The surface that this binder covered was a mostly helical stretch of a DUF7574 domain-containing protein from Omegavirus, where hydrophobic side chains lay among acidic and basic ones. The binder was a helical miniprotein of 64 residues. All the structures and binding changes described here came from computation, and none from experiment.

Target sequence: MTYGNYNNLNLTEVVEVSTYRECYDWRVLGVWWHEETNSYRVSTDAGCSCNSPWEYRKSLEDYGPPLTYVEARTKIQKEHFDPDCFSEKLDAIEKLVQFERNRQV

Starting binder: MKRYTAEEVERMSLEEQERYLFELLDGDPELTAEFREALRQDGGPLAEIIKMFILMVLAREAAQ

Backbone model:
């Protein structure tokens, strides 16, 4: 669980992965599903040991615009991940694919 | 999904090759596991690992 209060926004976490490999600085990408708008949200955040992912995100709009599955997948693919984090990009894509398949069953 | 020739893949940008890789892996957990192993085993540049893996898949398909 991150410090962000996205559960109060009816956002379902699909995946959260690090995009950067450092001890004190962090960068993350998150993917959520929002049932009410039938959309994915993809967002990135960055910080240091002094703060936590998503802690300044208060509203649905702070998690990004509504995206279709294809748009969400494209946004993850185009996002910069450090080369050492390519496995994390694979994880994010795989979780999104699994989530989308489970939604459509 | 369009199948590209080896020459077409060589001319692709890294971004295009990455997109094609994800299309090839989609719905294929065994191939995804092969790619993860290639990443783990190969110490070379990521761009070359992606390109070489795509070319291996295309060659395998052509042999069938």
């Amino acid at each position: 669980m991150t410090y962000g209060n996205y559960n109060n926004l009816n956002l379902t976490e699909v995946v959260e992965v690090s995009t950067y490999r450092e001890c004190y600085d962090w960068r993350v990408l998150g993917v959520w599903w929002h049932e009410e708008t039938n959309s994915y949200r993809v967002s990135t955040d960055a910080g240091c040991s002094c703060n936590s992912p998503w802690e300044y995100r208060k509203s649905l709009e702070d998690y990004g615009p509504p995206l279709t599955y294809v748009e969400a997948r494209t946004k993850i693919q185009k996002e910069h991940f450090d080369p050492d984090c390519f496995s994390e990009k694979l994880d994010a894509i795989e979780k999104l694919v699994q989530f989308e398949r489970n939604r459509q069953v | 999904m369009k199948r590209y020739t080896a020459e077409e893949v060589e001319r692709m940008s890294l971004e295009e090759q990455e997109r094609y890789l994800f299309e090839l892996l989609d719905g294929d957990p065994e191939l995804t596991a092969e790619f993860r192993e290639a990443l783990r085993q190969d110490g070379g540049p990521l761009a070359e690992i992606i390109k070489m893996f795509i070319l291996m898949v295309l060659a395998r398909e052509a042999a069938q």

At the outset, binder residues E18, L21, F22, F35, L39, L46 and I50 gathered around the target's F86, while F22, F35 and R36 met its L90. Salt bridges joined binder E18 to target K89, binder D26 to target R73, and binder R36 to target D91 and E94. Each mutant was built on and compared with the working design, meaning the best binder up to that point.

The substitution L25->M was computed to be about neutral. In the binder's second helix, leucine had only grazed target L90, and methionine settled against it. The closer fit brought no evident gain, so L25 stayed.

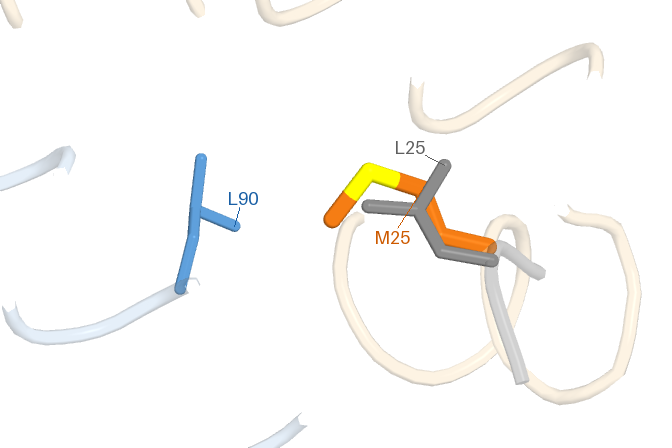
L25->M beside target L90, with the old side chain in gray, the new one in orange and the target residue in blue. Each close-up shows one of several predicted models, with close polar atoms joined by dashes; the description keeps to bonds found in a majority of the models.

R36->Y was expected to hurt. From the third helix, arginine had leaned on target L90 and paired with D91 and E94, whereas the mutant could not be placed reliably on the target. Tyrosine has no positive charge to offer those acids, which probably explained the setback, and R36 was retained.

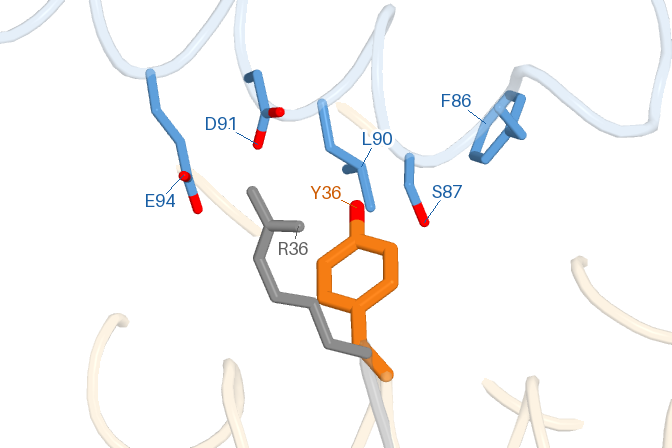
R36->Y laid onto the earlier design's pose, near target F86, S87, L90, D91 and E94.

The calculation disfavored the combination of E15->Q, E18->L, G27->Q and F35->Y, and it was dropped. No dependable binding position emerged. Leucine could not preserve E18's salt bridge to target K89, and tyrosine added a hydroxyl where F35 had met the nonpolar target residues F86 and L90. Either might have mattered more than the changes at E15 and G27, which had scarcely reached the target.

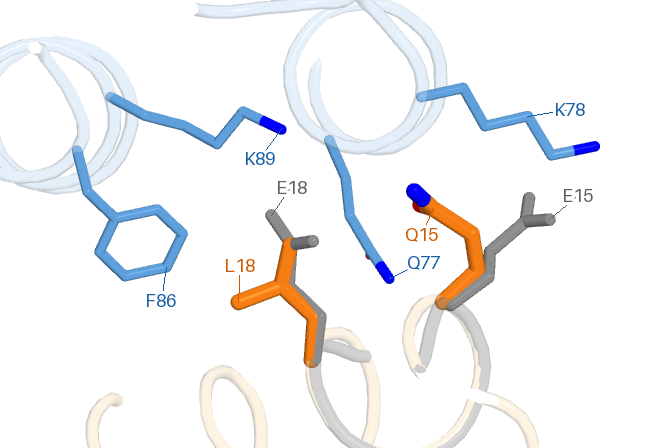
E18->L and E15->Q superimposed on the earlier pose, with target Q77, K78, F86 and K89.

Together, F22->Y and D26->E were computed to be unfavorable and were not kept. In the second helix, F22 had nestled among target Q77, F86, K89, L90 and I93, with D26 bridging to target R73. The mutant's placement was uncertain. A hydroxyl in a largely nonpolar site could have been costly, as could a longer acid at the salt bridge.

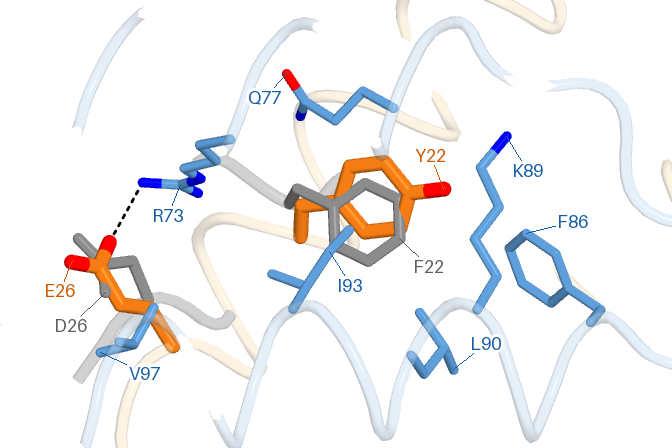
F22->Y and D26->E among target R73, Q77, F86, K89, L90, I93 and V97.

L46->H was disfavored as well. This fourth-helix leucine had rested against target P83 and F86, and with histidine there was no trustworthy model of the complex. A polar ring was probably a poor partner for those hydrophobic side chains, and leucine remained.

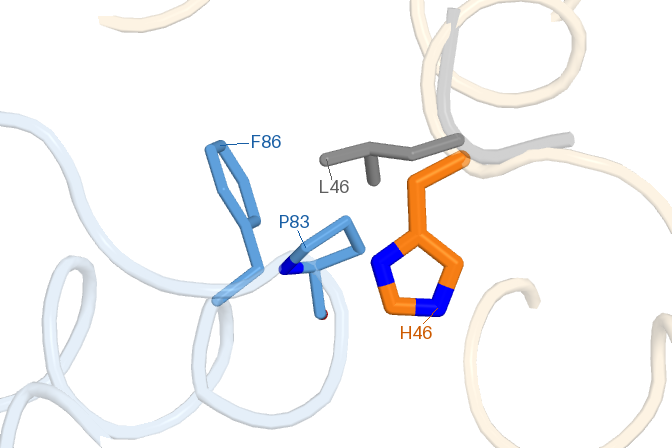
L46->H overlaid on the earlier pose, next to target P83 and F86.

R19->E with P45->N was expected to help, and this mutant became the working design. In the second helix, R19 had skimmed target T74 and Q77, while E19 lightly touched K78, and binder E15 gained a salt bridge to that same lysine. Loop position 45 had no lasting contact in either form. Swapping a positive charge for a negative one near a lysine plausibly contributed, though the substitutions were not tried separately.

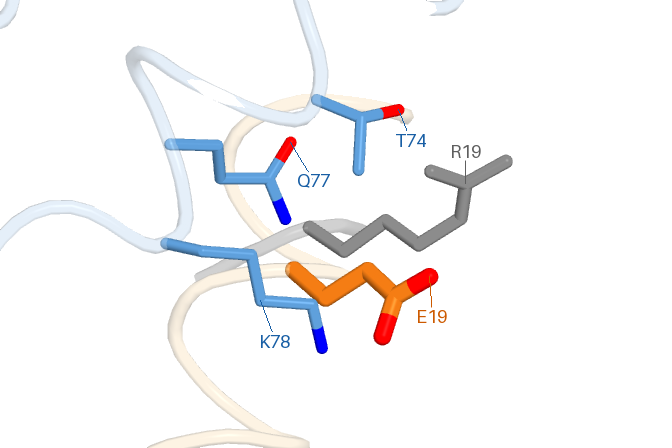
R19->E near target T74, Q77 and K78.

A mutant carrying D26->W, G27->Q, T32->R and F35->M was favored by the calculation, and all four substitutions were carried forward. Tryptophan gave up the aspartate's salt bridge to target R73, instead lying across R73, I93, L96 and V97 and hydrogen bonding to Q77. In the third helix, R32 formed a salt bridge with target E94, which threonine had only brushed. M35 kept the contacts with target F86 and L90, and position 27 stayed off the interface.

The broad tryptophan ring and the new charge pair may have outweighed losses elsewhere: binder E15 no longer bridged to target K78, and binder E18 and F22 eased away from target F86 and L90, respectively.

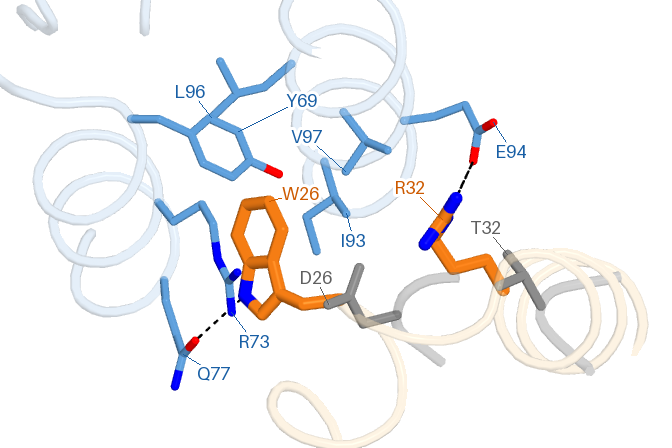
D26->W and T32->R with target Y69, R73, Q77, I93, E94, L96 and V97.

E18->F, F22->E, M35->L and R36->M, made together, were computed to be strongly unfavorable and were discarded. The binder no longer found a convincing position. Glutamate put a charge where F22 had met target F86 and I93, and methionine could not replace R36's salt bridge to target D91. Both were plausible causes, though a bulky ring at the lightly engaged position 18 or a branched chain at 35 could also have played a part.

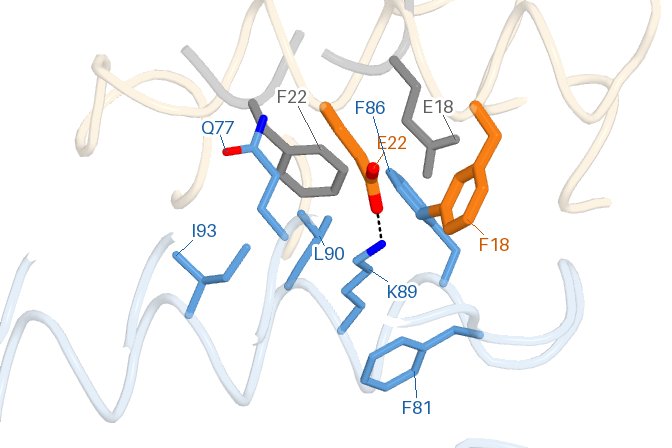
F22->E and E18->F amid target Q77, F81, F86, K89, L90 and I93.

Pairing L25->F with M35->Q was expected to hurt badly, so neither was adopted. L25 had been just within reach of target L90, and M35 had lain against both F86 and L90. The mutant's contacts could not be assigned with confidence, but a polar amide may have suited that patch poorly, or the larger ring may have crowded it.

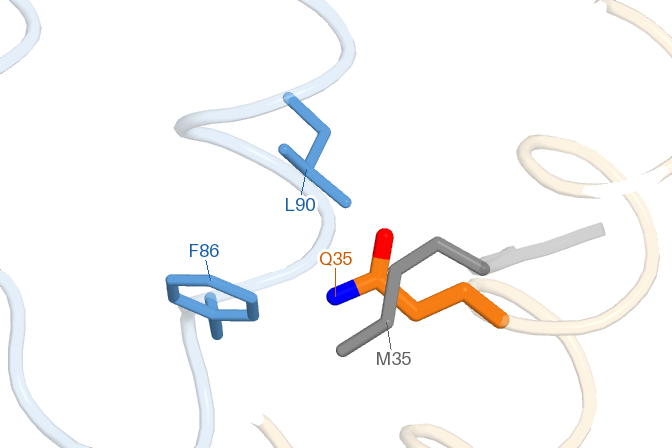
M35->Q beside target F86 and L90.

The set W26->D, R32->I, E37->R and M52->A made little difference in the calculation, leaving the working design unchanged. Aspartate surrendered tryptophan's hydrophobic contacts with target I93, L96 and V97, but restored the R73 salt bridge and hydrogen bonded to Y69. I32 rested on target E94 in place of a salt bridge, and positions 37 and 52 had no stable contact.

Elsewhere, binder E18, E19 and F22 gained contacts with target F86, K78 and L90, respectively, while binder M35 lost its hold on F86 and R36 its hold on L90. The gains and losses seem to have roughly cancelled.

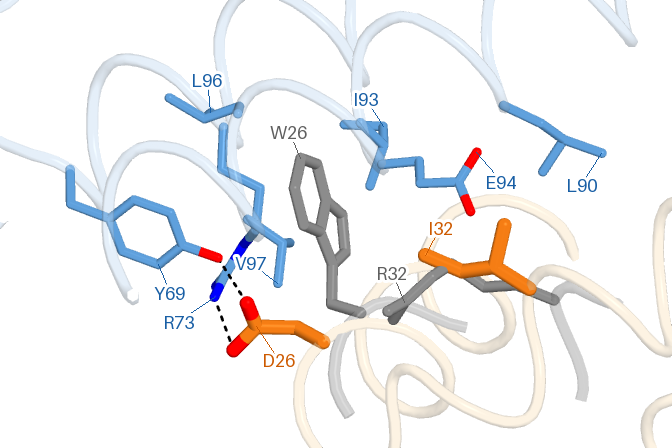
W26->D and R32->I with target Y69, R73, L90, I93, E94, L96 and V97.

On its own, R36->M was strongly disfavored and was rejected. Arginine had lain along target L90 and paired with D91, and without it the complex could not be modelled reliably. Methionine mimics arginine's long nonpolar stem but lacks its charged tip, so this result, like the earlier one with tyrosine, pointed to the importance of the charge.

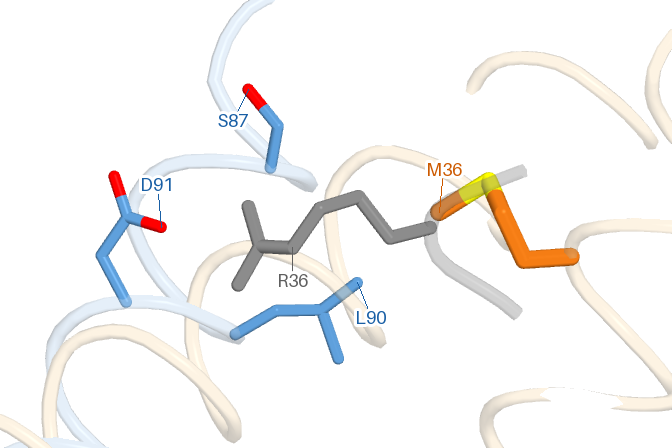
R36->M placed on the earlier pose, facing target S87, L90 and D91.

R32->I plus L55->V was computed to be favorable, and both entered the working design. Isoleucine exchanged the salt bridge to target E94 for close contact with I93 and E94. Binder R36 then paired with E94, and binder P29 reached target V97. Position 55, in the fourth helix, stayed clear of the target, which made isoleucine the likelier contributor, although an effect of valine on the fold could not be excluded.

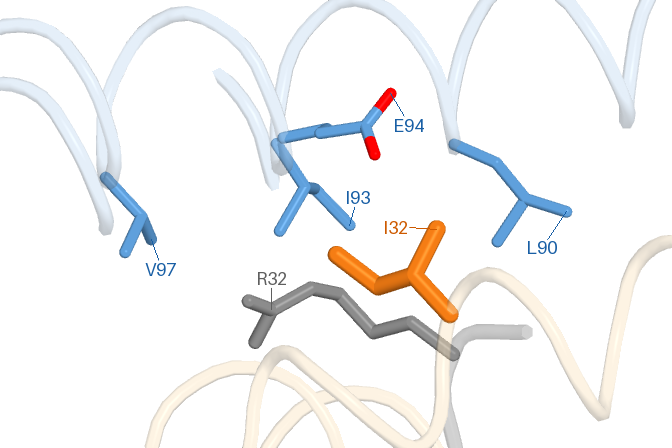
R32->I among target L90, I93, E94 and V97.

The calculation favored L14->Y with P29->L, and the pair was kept. Early in the third helix, proline had touched only target V97, whereas leucine spread across E94, V97, Q98 and R101. That wider coverage was a likely source of the gain. Position 14 made no persistent contact before or after, so the interface did not reveal its role.

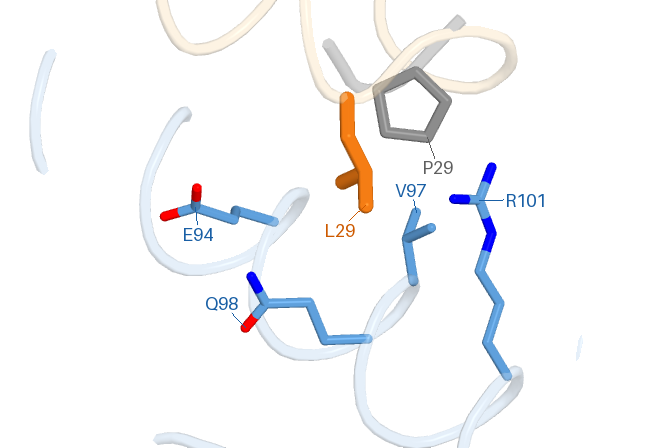
P29->L alongside target E94, V97, Q98 and R101.

E18->R combined with L21->N was expected to hurt severely and was set aside. L21 had pressed against target F86, with E18 at the fringe of the same ring, and the mutant had no well-defined placement. Asparagine probably removed hydrophobic cover from F86, while arginine may have been repelled by the target's nearby K89.

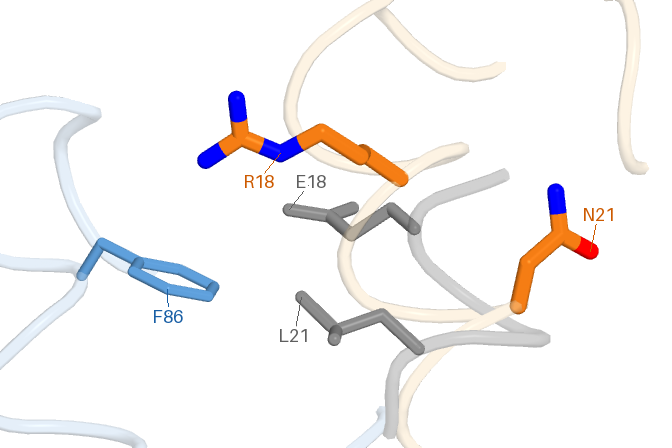
E18->R and L21->N around target F86.

The single substitution F22->I was computed to be favorable and joined the working design. Isoleucine met the same target residues as phenylalanine had: Q77, F86, K89 and I93. Meanwhile binder E18, a helical turn away, regained its contact with target F86 and its salt bridge to K89. The smaller hydrophobic side chain may have let this helix sit more comfortably.

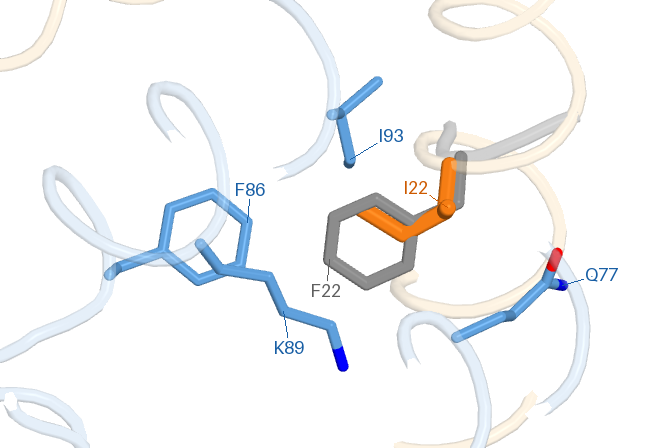
F22->I surrounded by target Q77, F86, K89 and I93.

I22->V together with R36->M was heavily disfavored by the calculation, so the working design stood. I22 had sat among target Q77, F86, K89 and I93, and R36 had bridged to D91 and E94, but the mutant gave no credible complex. Since R36->M alone had already been very damaging, the result said little about valine.

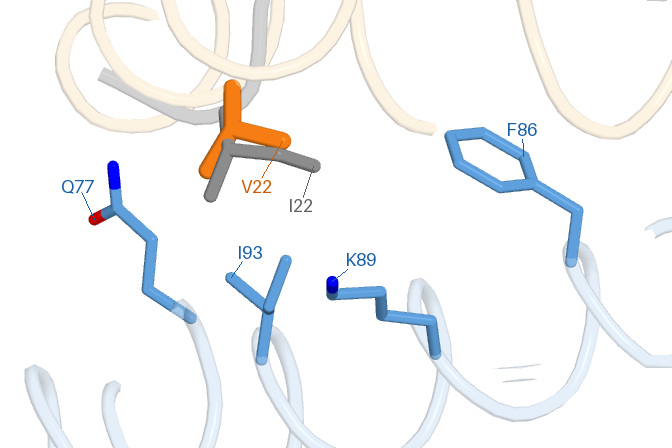
I22->V mapped onto the earlier pose, with target Q77, F86, K89 and I93.

The best design overall was therefore the one that emerged from F22->I, and the calculation favored it over the starting binder by a wide margin, with a confidently modelled interface. It carried L14->Y, R19->E, F22->I, D26->W, G27->Q, P29->L, T32->I, F35->M, P45->N and L55->V.

Final binder: MKRYTAEEVERMSYEEQEEYLIELLWQDLELIAEMREALRQDGGNLAEIIKMFIVMVLAREAAQ

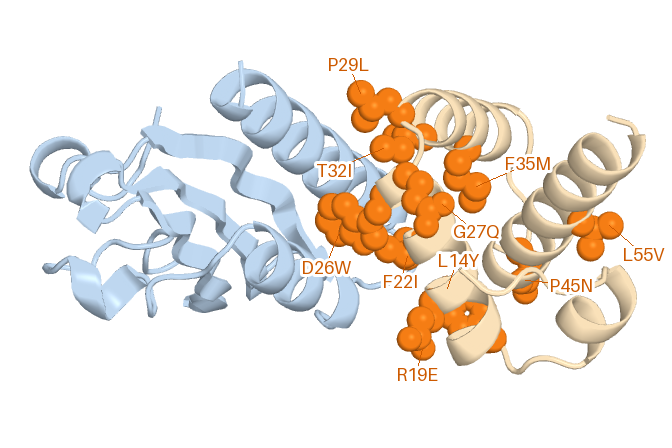
The whole final complex, with the target in pale blue, the binder in pale orange and the side chains that differ from the start as orange spheres.

For this target, the predictions favored a hydrophobic collar around its F86, built from binder L21, I22, M35, L46 and I50, with isoleucine preferred to phenylalanine at 22. They also favored designs that extended nonpolar contact toward target I93, L96 and V97, using a large aromatic at binder position 26 and aliphatic side chains at 29 and 32, although each of these arrived with other substitutions. Charge pairs completed the modelled interface, with binder R36 facing target D91 and E94 and binder E18 facing target K89.

The clearest thing to avoid was replacing R36, since every mutant that did so was disfavored. Polar side chains in the collar also fared poorly in the predictions, as seen directly at binder position 46 and suggested by combined substitutions at 21, 22 and 35.